User: The target is a cation transporter from Shewanella, possibly just one domain of it: MNKLEKLRELTEHILVAHHVPGRIRFKLKSHLPDNLNLKGFKHTQQLLRFMESIPGVKSIRPNMLARSCVVEYDTKVLSASLWESLLKAEDKPNVIALLDEVEQHFQWFKMQNT

The starting binder is a nanobody: DVQLVESGGGLVQPGGSLRLSCAASGFTFSTYAMGWFRQAPGKEREFIGAISPASGATYYAVSEKGRFTISRDNSKNTLYLQMNSLRPEDTAVYYCAAIKSLNYPIEPSDVEYWGQGTLVTVSS

Co-folded model of the target and the binder:
């Protein structure tokens, strides 16, 4: 399964509750498949540290009881339009480039924290 | 016509600091991943770290242990390396590099353009 197909699978479980430039709130439509939580992370805290380390991400605030998450981000690095294209899993060069950069960043994160 | 010209090398005492610069021309600097390598006498070129063109994310070799900081200024087409807490084993020729891919691990074969190098000597 390629990166875009994995993104489409993920986005089918997510609702955007609110999005303004620099701040986006996600909610889960349904329970996430367990495979989202197993991609090389030992604990939820490690996943949050990785997500907050992504260039352009300022903070991530999960609410597990509400099954929601607020992400604050730098619009100069991650534009609001890029977020919208990502959430639609559009087959566009900028979405593919971001997915590649996130995978690249994960490989470095994993090596630095193991 | 591609040129990468390093400057700022020299003699420095152990524990000292040094800032290297790399002036780039002949290509679109802002679209390239840029990085630093070094080559100590009798050793192969060693990756130090790199910086993403789009996001500005920095990636360092595990061995540098937080002493080095890479930055770039796209308006000046310039790459920087700040080196702190220098040790005699940091003595090497330091090379600016334009890198094809930031996929881990980064090796000399991933470099598209090399600078000429600048010598850093750390000695008491």

Where do they meet?

Expert: None of these binders has been made or assayed, so every structure and binding effect is a prediction. Numbering runs sequentially along each chain, not by an antibody scheme.

The site centres on a target helix bearing E101, Q104, H105, W108 and M111. In the binder's CDR2, S52 and S55 hydrogen-bond to E101, S55 and A57 rest on the target's loop residue P55, and Y59 engages H105 and W108. From CDR3, L102, Y104 and I106 gather around W108, joined by framework residue F47.

User: What does Y59V+L102R+I106L do to affinity?

Expert: It reduces predicted affinity. All three original residues contact target W108, but the variant has no reliable pose, and this step cannot separate the swaps. The starting design remains the current lead.

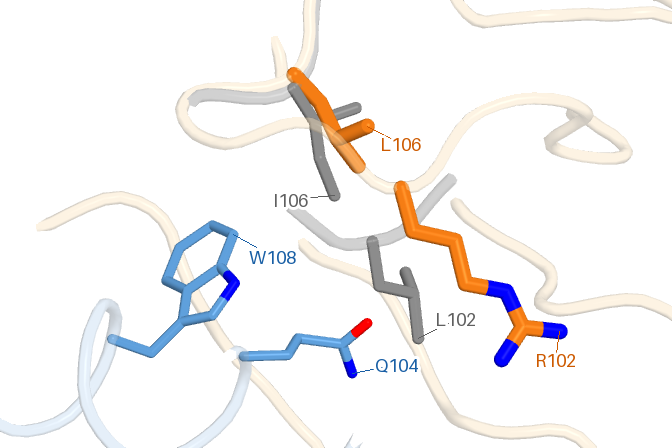
L102R and I106L overlaid on the earlier pose, with old side chains gray, new ones orange, and target Q104 and W108 blue. These views use one predicted model apiece and draw its polar contacts as dashes; the text goes by what most predictions agree on, which may be fewer bonds.

User: True or false: Y59D strengthens binding.

Expert: False; predicted binding gets weaker. Y59 hydrogen-bonds to target H105 and lies against both H105 and W108. The new pose is uncertain, but a short, charged aspartate probably cannot cover those rings.

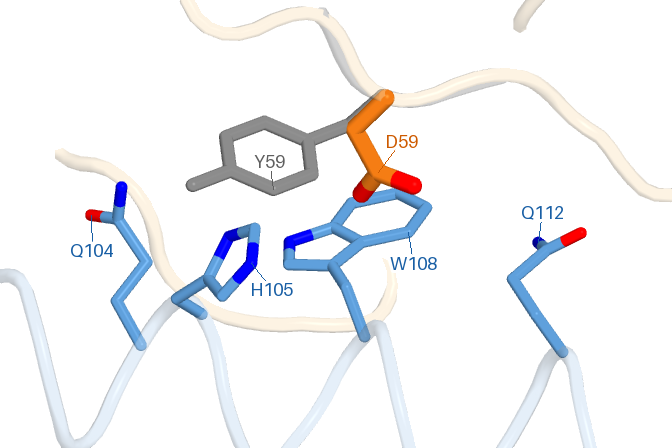
Y59D on the earlier pose, beside target H105 and W108.

User: Does S52Q bind more tightly or more loosely than the current lead?

Expert: More tightly, by prediction, so it becomes the current lead. Serine hydrogen-bonds to target E101; the longer glutamine lies along E101 and bonds to Q104. The binder's A54 and S55 backbones also gain bonds to E101, and its N103 gains one to target Q107, although L102 stops packing against Q104. The wider polar network plausibly explains the gain.

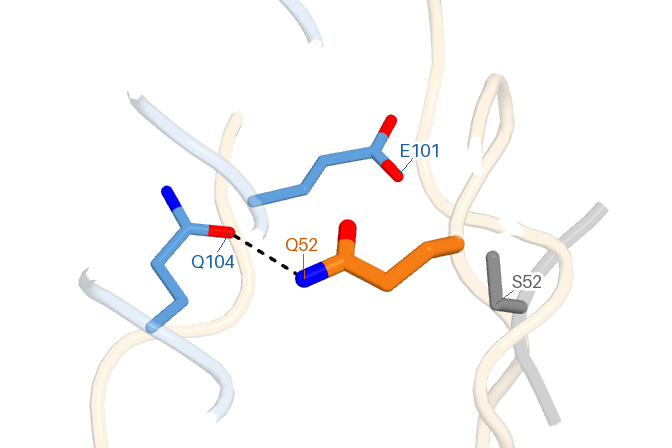
S52Q with target E101 and Q104.

User: What does Y59I do to affinity?

Expert: It sharply reduces predicted affinity. No dependable pose emerges, but isoleucine lacks the ring and hydroxyl that tyrosine offers target H105 and W108, suggesting that hydrophobicity alone is insufficient.

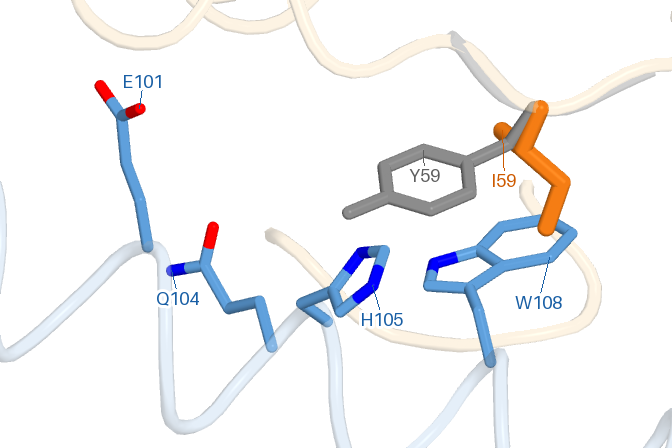
Y59I on the earlier pose, near target H105 and W108.

User: True or false: A54K+S55K+G56V strengthens binding.

Expert: False; modelled binding gets much weaker. This CDR2 turn holds target E101, with binder G56 just grazing P55. Lysines might seem suited to a glutamate, but three larger side chains may distort the turn. The pose is unresolved, and no one swap can be blamed.

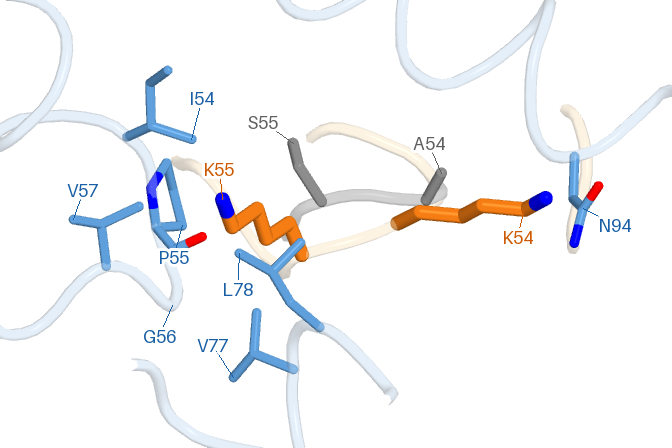
S55K and A54K on the earlier pose, near target P55, V77, L78 and N94.

User: Is Y104D tighter or looser than the current lead?

Expert: Far looser, as computed. Binder Y104 covers target Q107, W108 and M111, and its backbone bonds to Q107. The variant cannot be placed reliably, but burying a charge against this largely nonpolar patch is probably costly.

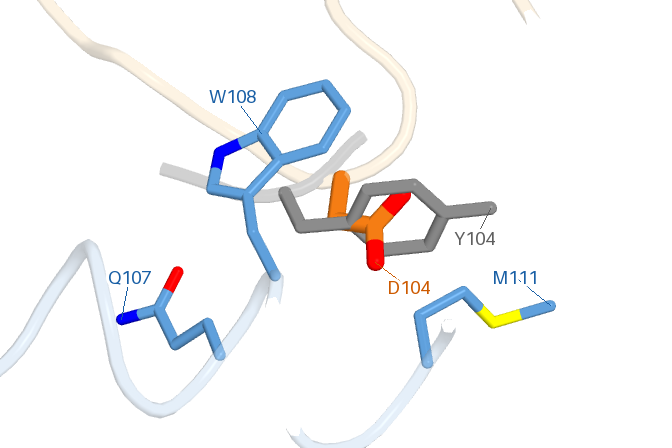
Y104D on the earlier pose, with target Q107, W108 and M111.

User: How does L102W affect affinity?

Expert: Predicted affinity falls steeply. Binder L102 bonds through its backbone to target Q104 and W108. A bulky indole may prevent that close approach, though there is no trustworthy pose to confirm it.

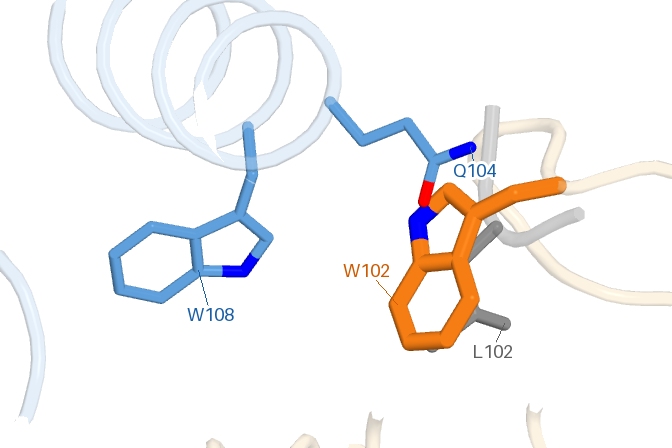
L102W with target Q104 and W108.

User: True or false: A54D strengthens binding.

Expert: False; binding is expected to be much weaker. The backbone of binder A54 bonds to target E101, so aspartate would bring like charges together. Repulsion is plausible, but the new geometry is uncertain.

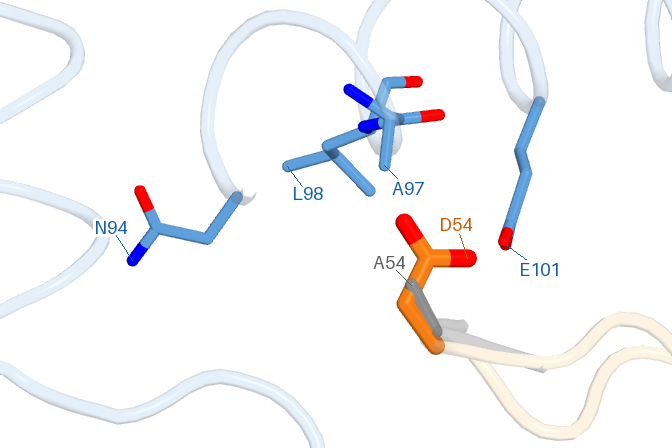
A54D on the earlier pose, near target A97, L98 and E101.

User: Does Y104V bind more tightly or more loosely?

Expert: Much more loosely in the prediction, with no settled pose. Valine is nonpolar, but its branched shape may fit poorly where tyrosine spreads across target Q107, W108 and M111.

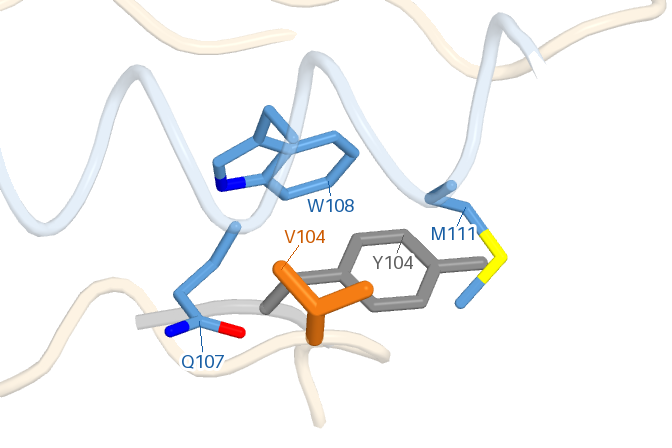
Y104V with target Q107, W108 and M111.

User: What does P53R+N103D+Y104P do to affinity?

Expert: It leaves predicted affinity about the same, so the current lead stays. R53 replaces proline's packing against target E101 with a salt bridge, while D103 gives up the bond to target Q107. P104 still covers Q107, W108 and M111, without tyrosine's backbone bond, and binder F47 leaves W108. Gains and losses may cancel.

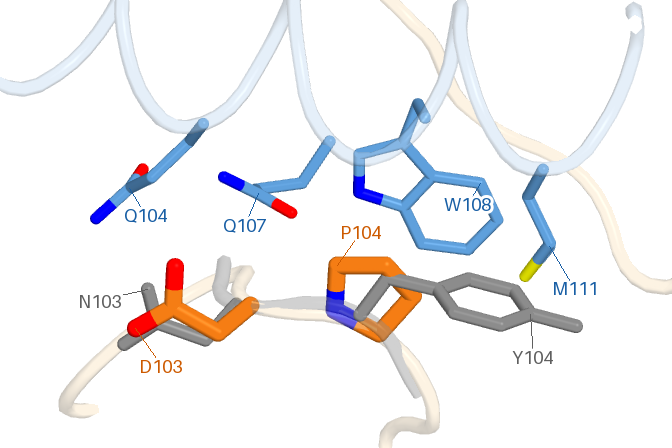
Y104P and N103D with target Q104, Q107, W108 and M111.

User: True or false: P53N+S55K+Y59F strengthens binding.

Expert: False; computed binding is far weaker, and the pose is unclear. The swaps remove the proline resting on target E101 and the hydroxyls that suit bonding to E101 and H105. Any of these losses could matter.

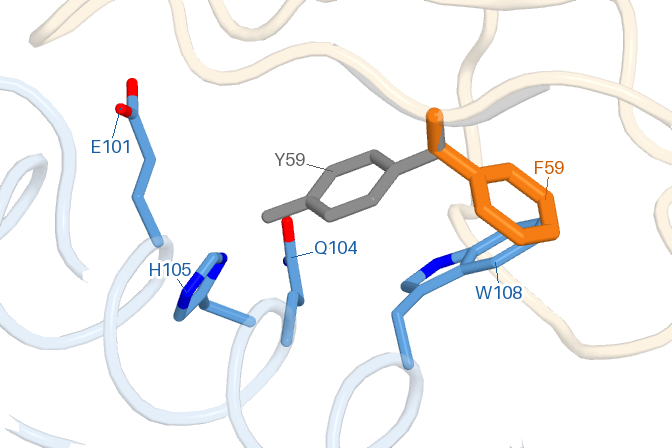
Y59F on the earlier pose, beside target H105 and W108.

User: Is N103D alone tighter or looser?

Expert: Far looser, by prediction. It replaces the amide that bonds to target Q107 with a charge, and no reliable pose results. Its companions in P53R+N103D+Y104P apparently offset that cost.

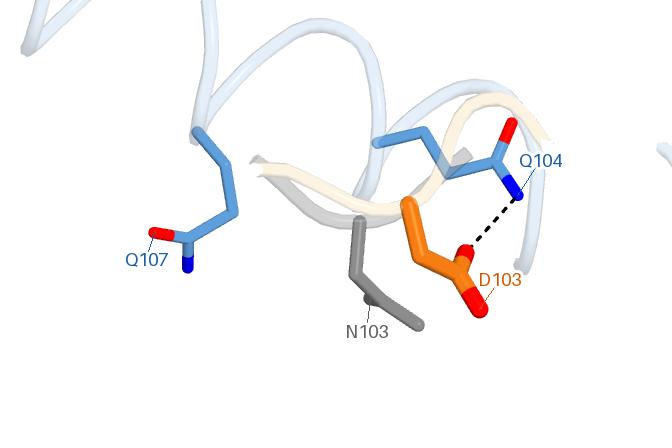
N103D with target Q104 and Q107.

User: What does S55T do to affinity?

Expert: It greatly raises predicted affinity and joins S52Q in the current lead. Threonine keeps both the backbone and side-chain bonds to target E101 while adding packing against target P55 and E101. Its extra methyl probably fills a small space without sacrificing the hydroxyl.

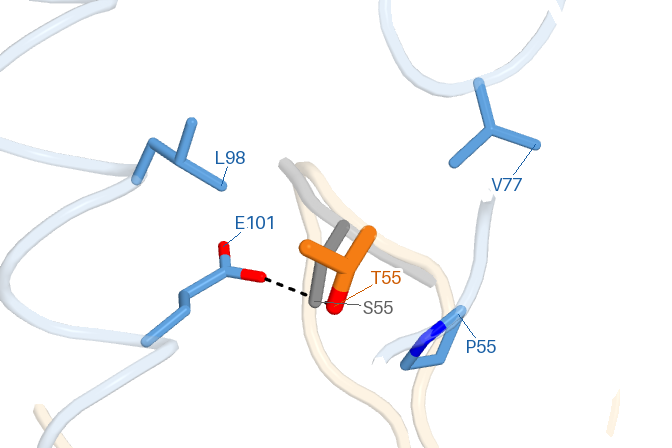
S55T with target P55, V77, L98 and E101.

User: True or false: A54R+Y59H+N103D strengthens binding.

Expert: False; predicted binding gets much weaker. R54 keeps its backbone bond and reaches target L98, H59 preserves tyrosine's contacts, and binder Q52 and A57 gain contacts. However, D103 and Y104 both let go of target Q107, and L102 loses its bond to target Q104. That loosening of CDR3 fits the result for N103D alone, though the other swaps may contribute.

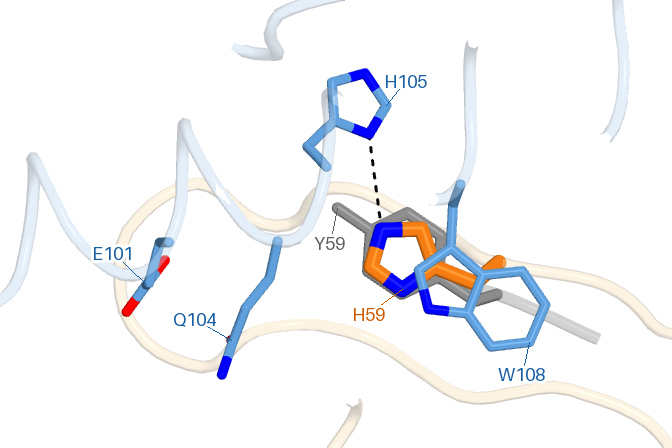
Y59H with target E101, Q104, H105 and W108.

User: Does A54L+N103Y+Y104P bind more tightly or more loosely?

Expert: More tightly, as modelled, and all three swaps enter the current lead. L54 retains the backbone bond to target E101 and nestles against nonpolar L82, A97 and L98. Y103 trades a bond to target Q107 for one to E103, lying along the target's E103, Q104 and Q107. P104 keeps tyrosine's packing partners but loses its backbone bond, and binder F47 leaves W108. Broader surface coverage may explain the gain, but no single swap can take the credit.

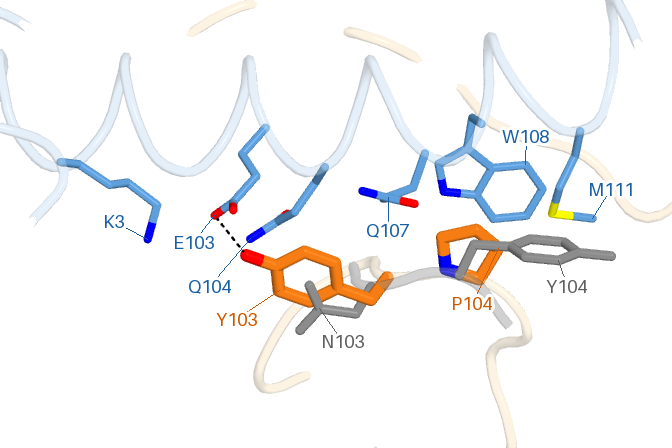
N103Y and Y104P with target E103, Q104, Q107, W108 and M111.

User: What does Y103T do to affinity?

Expert: Predicted affinity is essentially unchanged, and Y103 stays. Threonine gives up tyrosine's contacts and only brushes target Q104, while binder S101 gains a bond to Q104. Either that compensates, or the tyrosine contributes less than its contacts suggest.

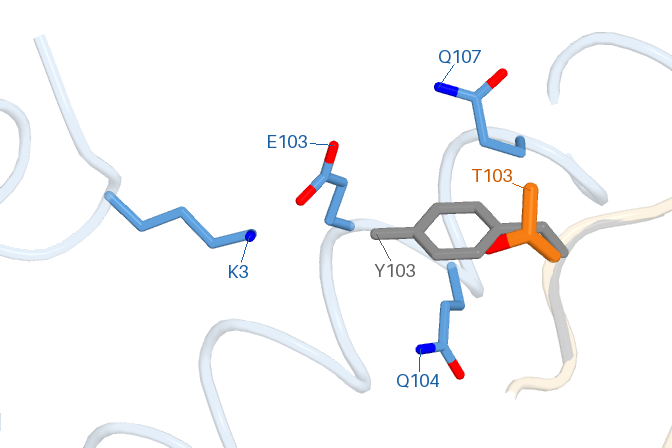
Y103T with target K3, E103, Q104 and Q107.

User: True or false: Q52G strengthens binding.

Expert: False; modelled binding weakens. Glycine loses the bond to target Q104 and most contact with E101. Binder L102 regains packing against Q104, apparently too little to replace glutamine's bridge.

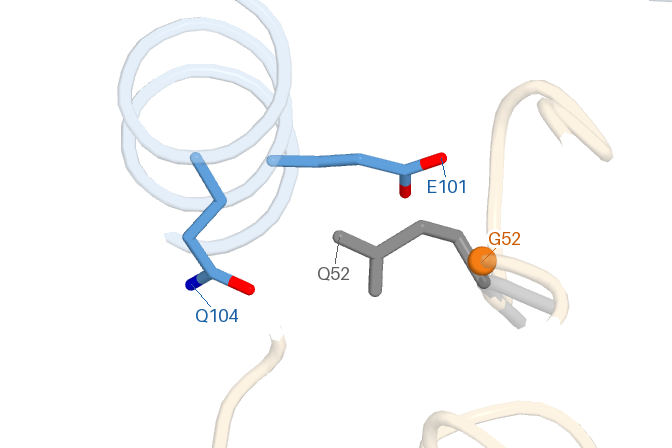
Q52G with target E101 and Q104.

User: Is Q52H tighter or looser than the current lead?

Expert: Much looser, by prediction, with no dependable pose. Histidine can hydrogen-bond, but its rigid ring may not fit where flexible glutamine spans target E101 and Q104.

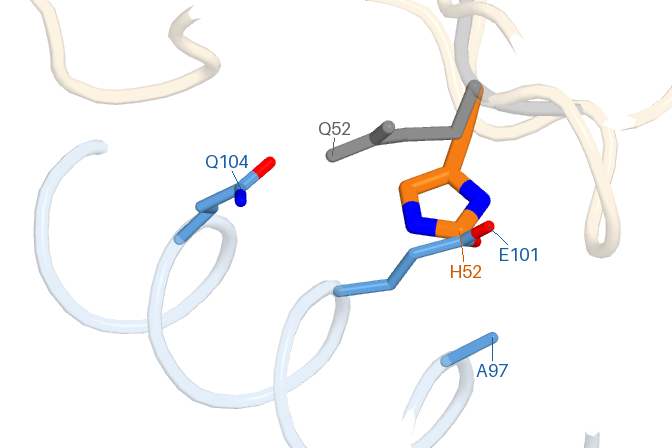
Q52H on the earlier pose, near target A97, E101 and Q104.

User: What does L102N do to affinity?

Expert: It reduces predicted affinity. Asparagine keeps the backbone bond to target W108 and adds a side-chain bond, and binder F47 returns to W108, but the backbone bond to target Q104 disappears. That loss, or the cost of burying an amide, may outweigh the additions.

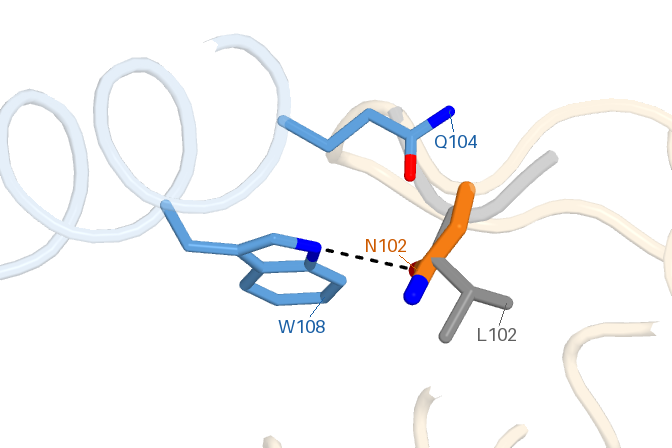
L102N with target Q104 and W108.

User: Which design comes out best overall?

Expert: The one carrying S52Q+A54L+S55T+N103Y+Y104P, with a confidently modelled interface and far stronger predicted binding than the start: DVQLVESGGGLVQPGGSLRLSCAASGFTFSTYAMGWFRQAPGKEREFIGAIQPLTGATYYAVSEKGRFTISRDNSKNTLYLQMNSLRPEDTAVYYCAAIKSLYPPIEPSDVEYWGQGTLVTVSS

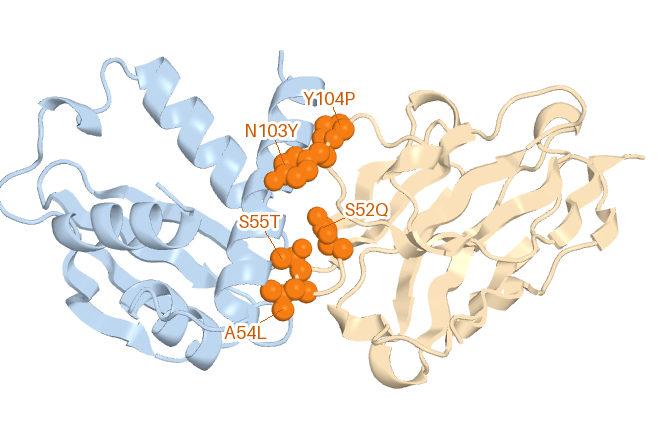
The whole final complex, with the target pale blue, the binder pale orange and side chains that differ from the start as orange spheres.

User: What does this target want from a binder?

Expert: The predictions favor a CDR2 that surrounds target E101 with hydrogen bonds and close packing. That means a flexible amide at binder position 52, reaching target Q104, and threonine at 55, offering both hydroxyl and methyl. Leucine at 54 suits the neighbouring nonpolar patch, though its benefit is seen only in combination. Tyrosine is favored at 59, against target H105 and W108.

In CDR3, they favor leucine at 102 with its backbone bonds intact, and a ring at 104 against target W108 and M111: tyrosine, or proline in the combinations tried. Binder I106 adds nonpolar contact with W108, while position 103 accepts tyrosine or threonine about equally.

They disfavor lone aspartate swaps at binder positions 54, 59, 103 and 104, branched aliphatic replacements at 59 and 104, glycine or histidine at 52, tryptophan or asparagine at 102, and the combinations that put lysine at 55.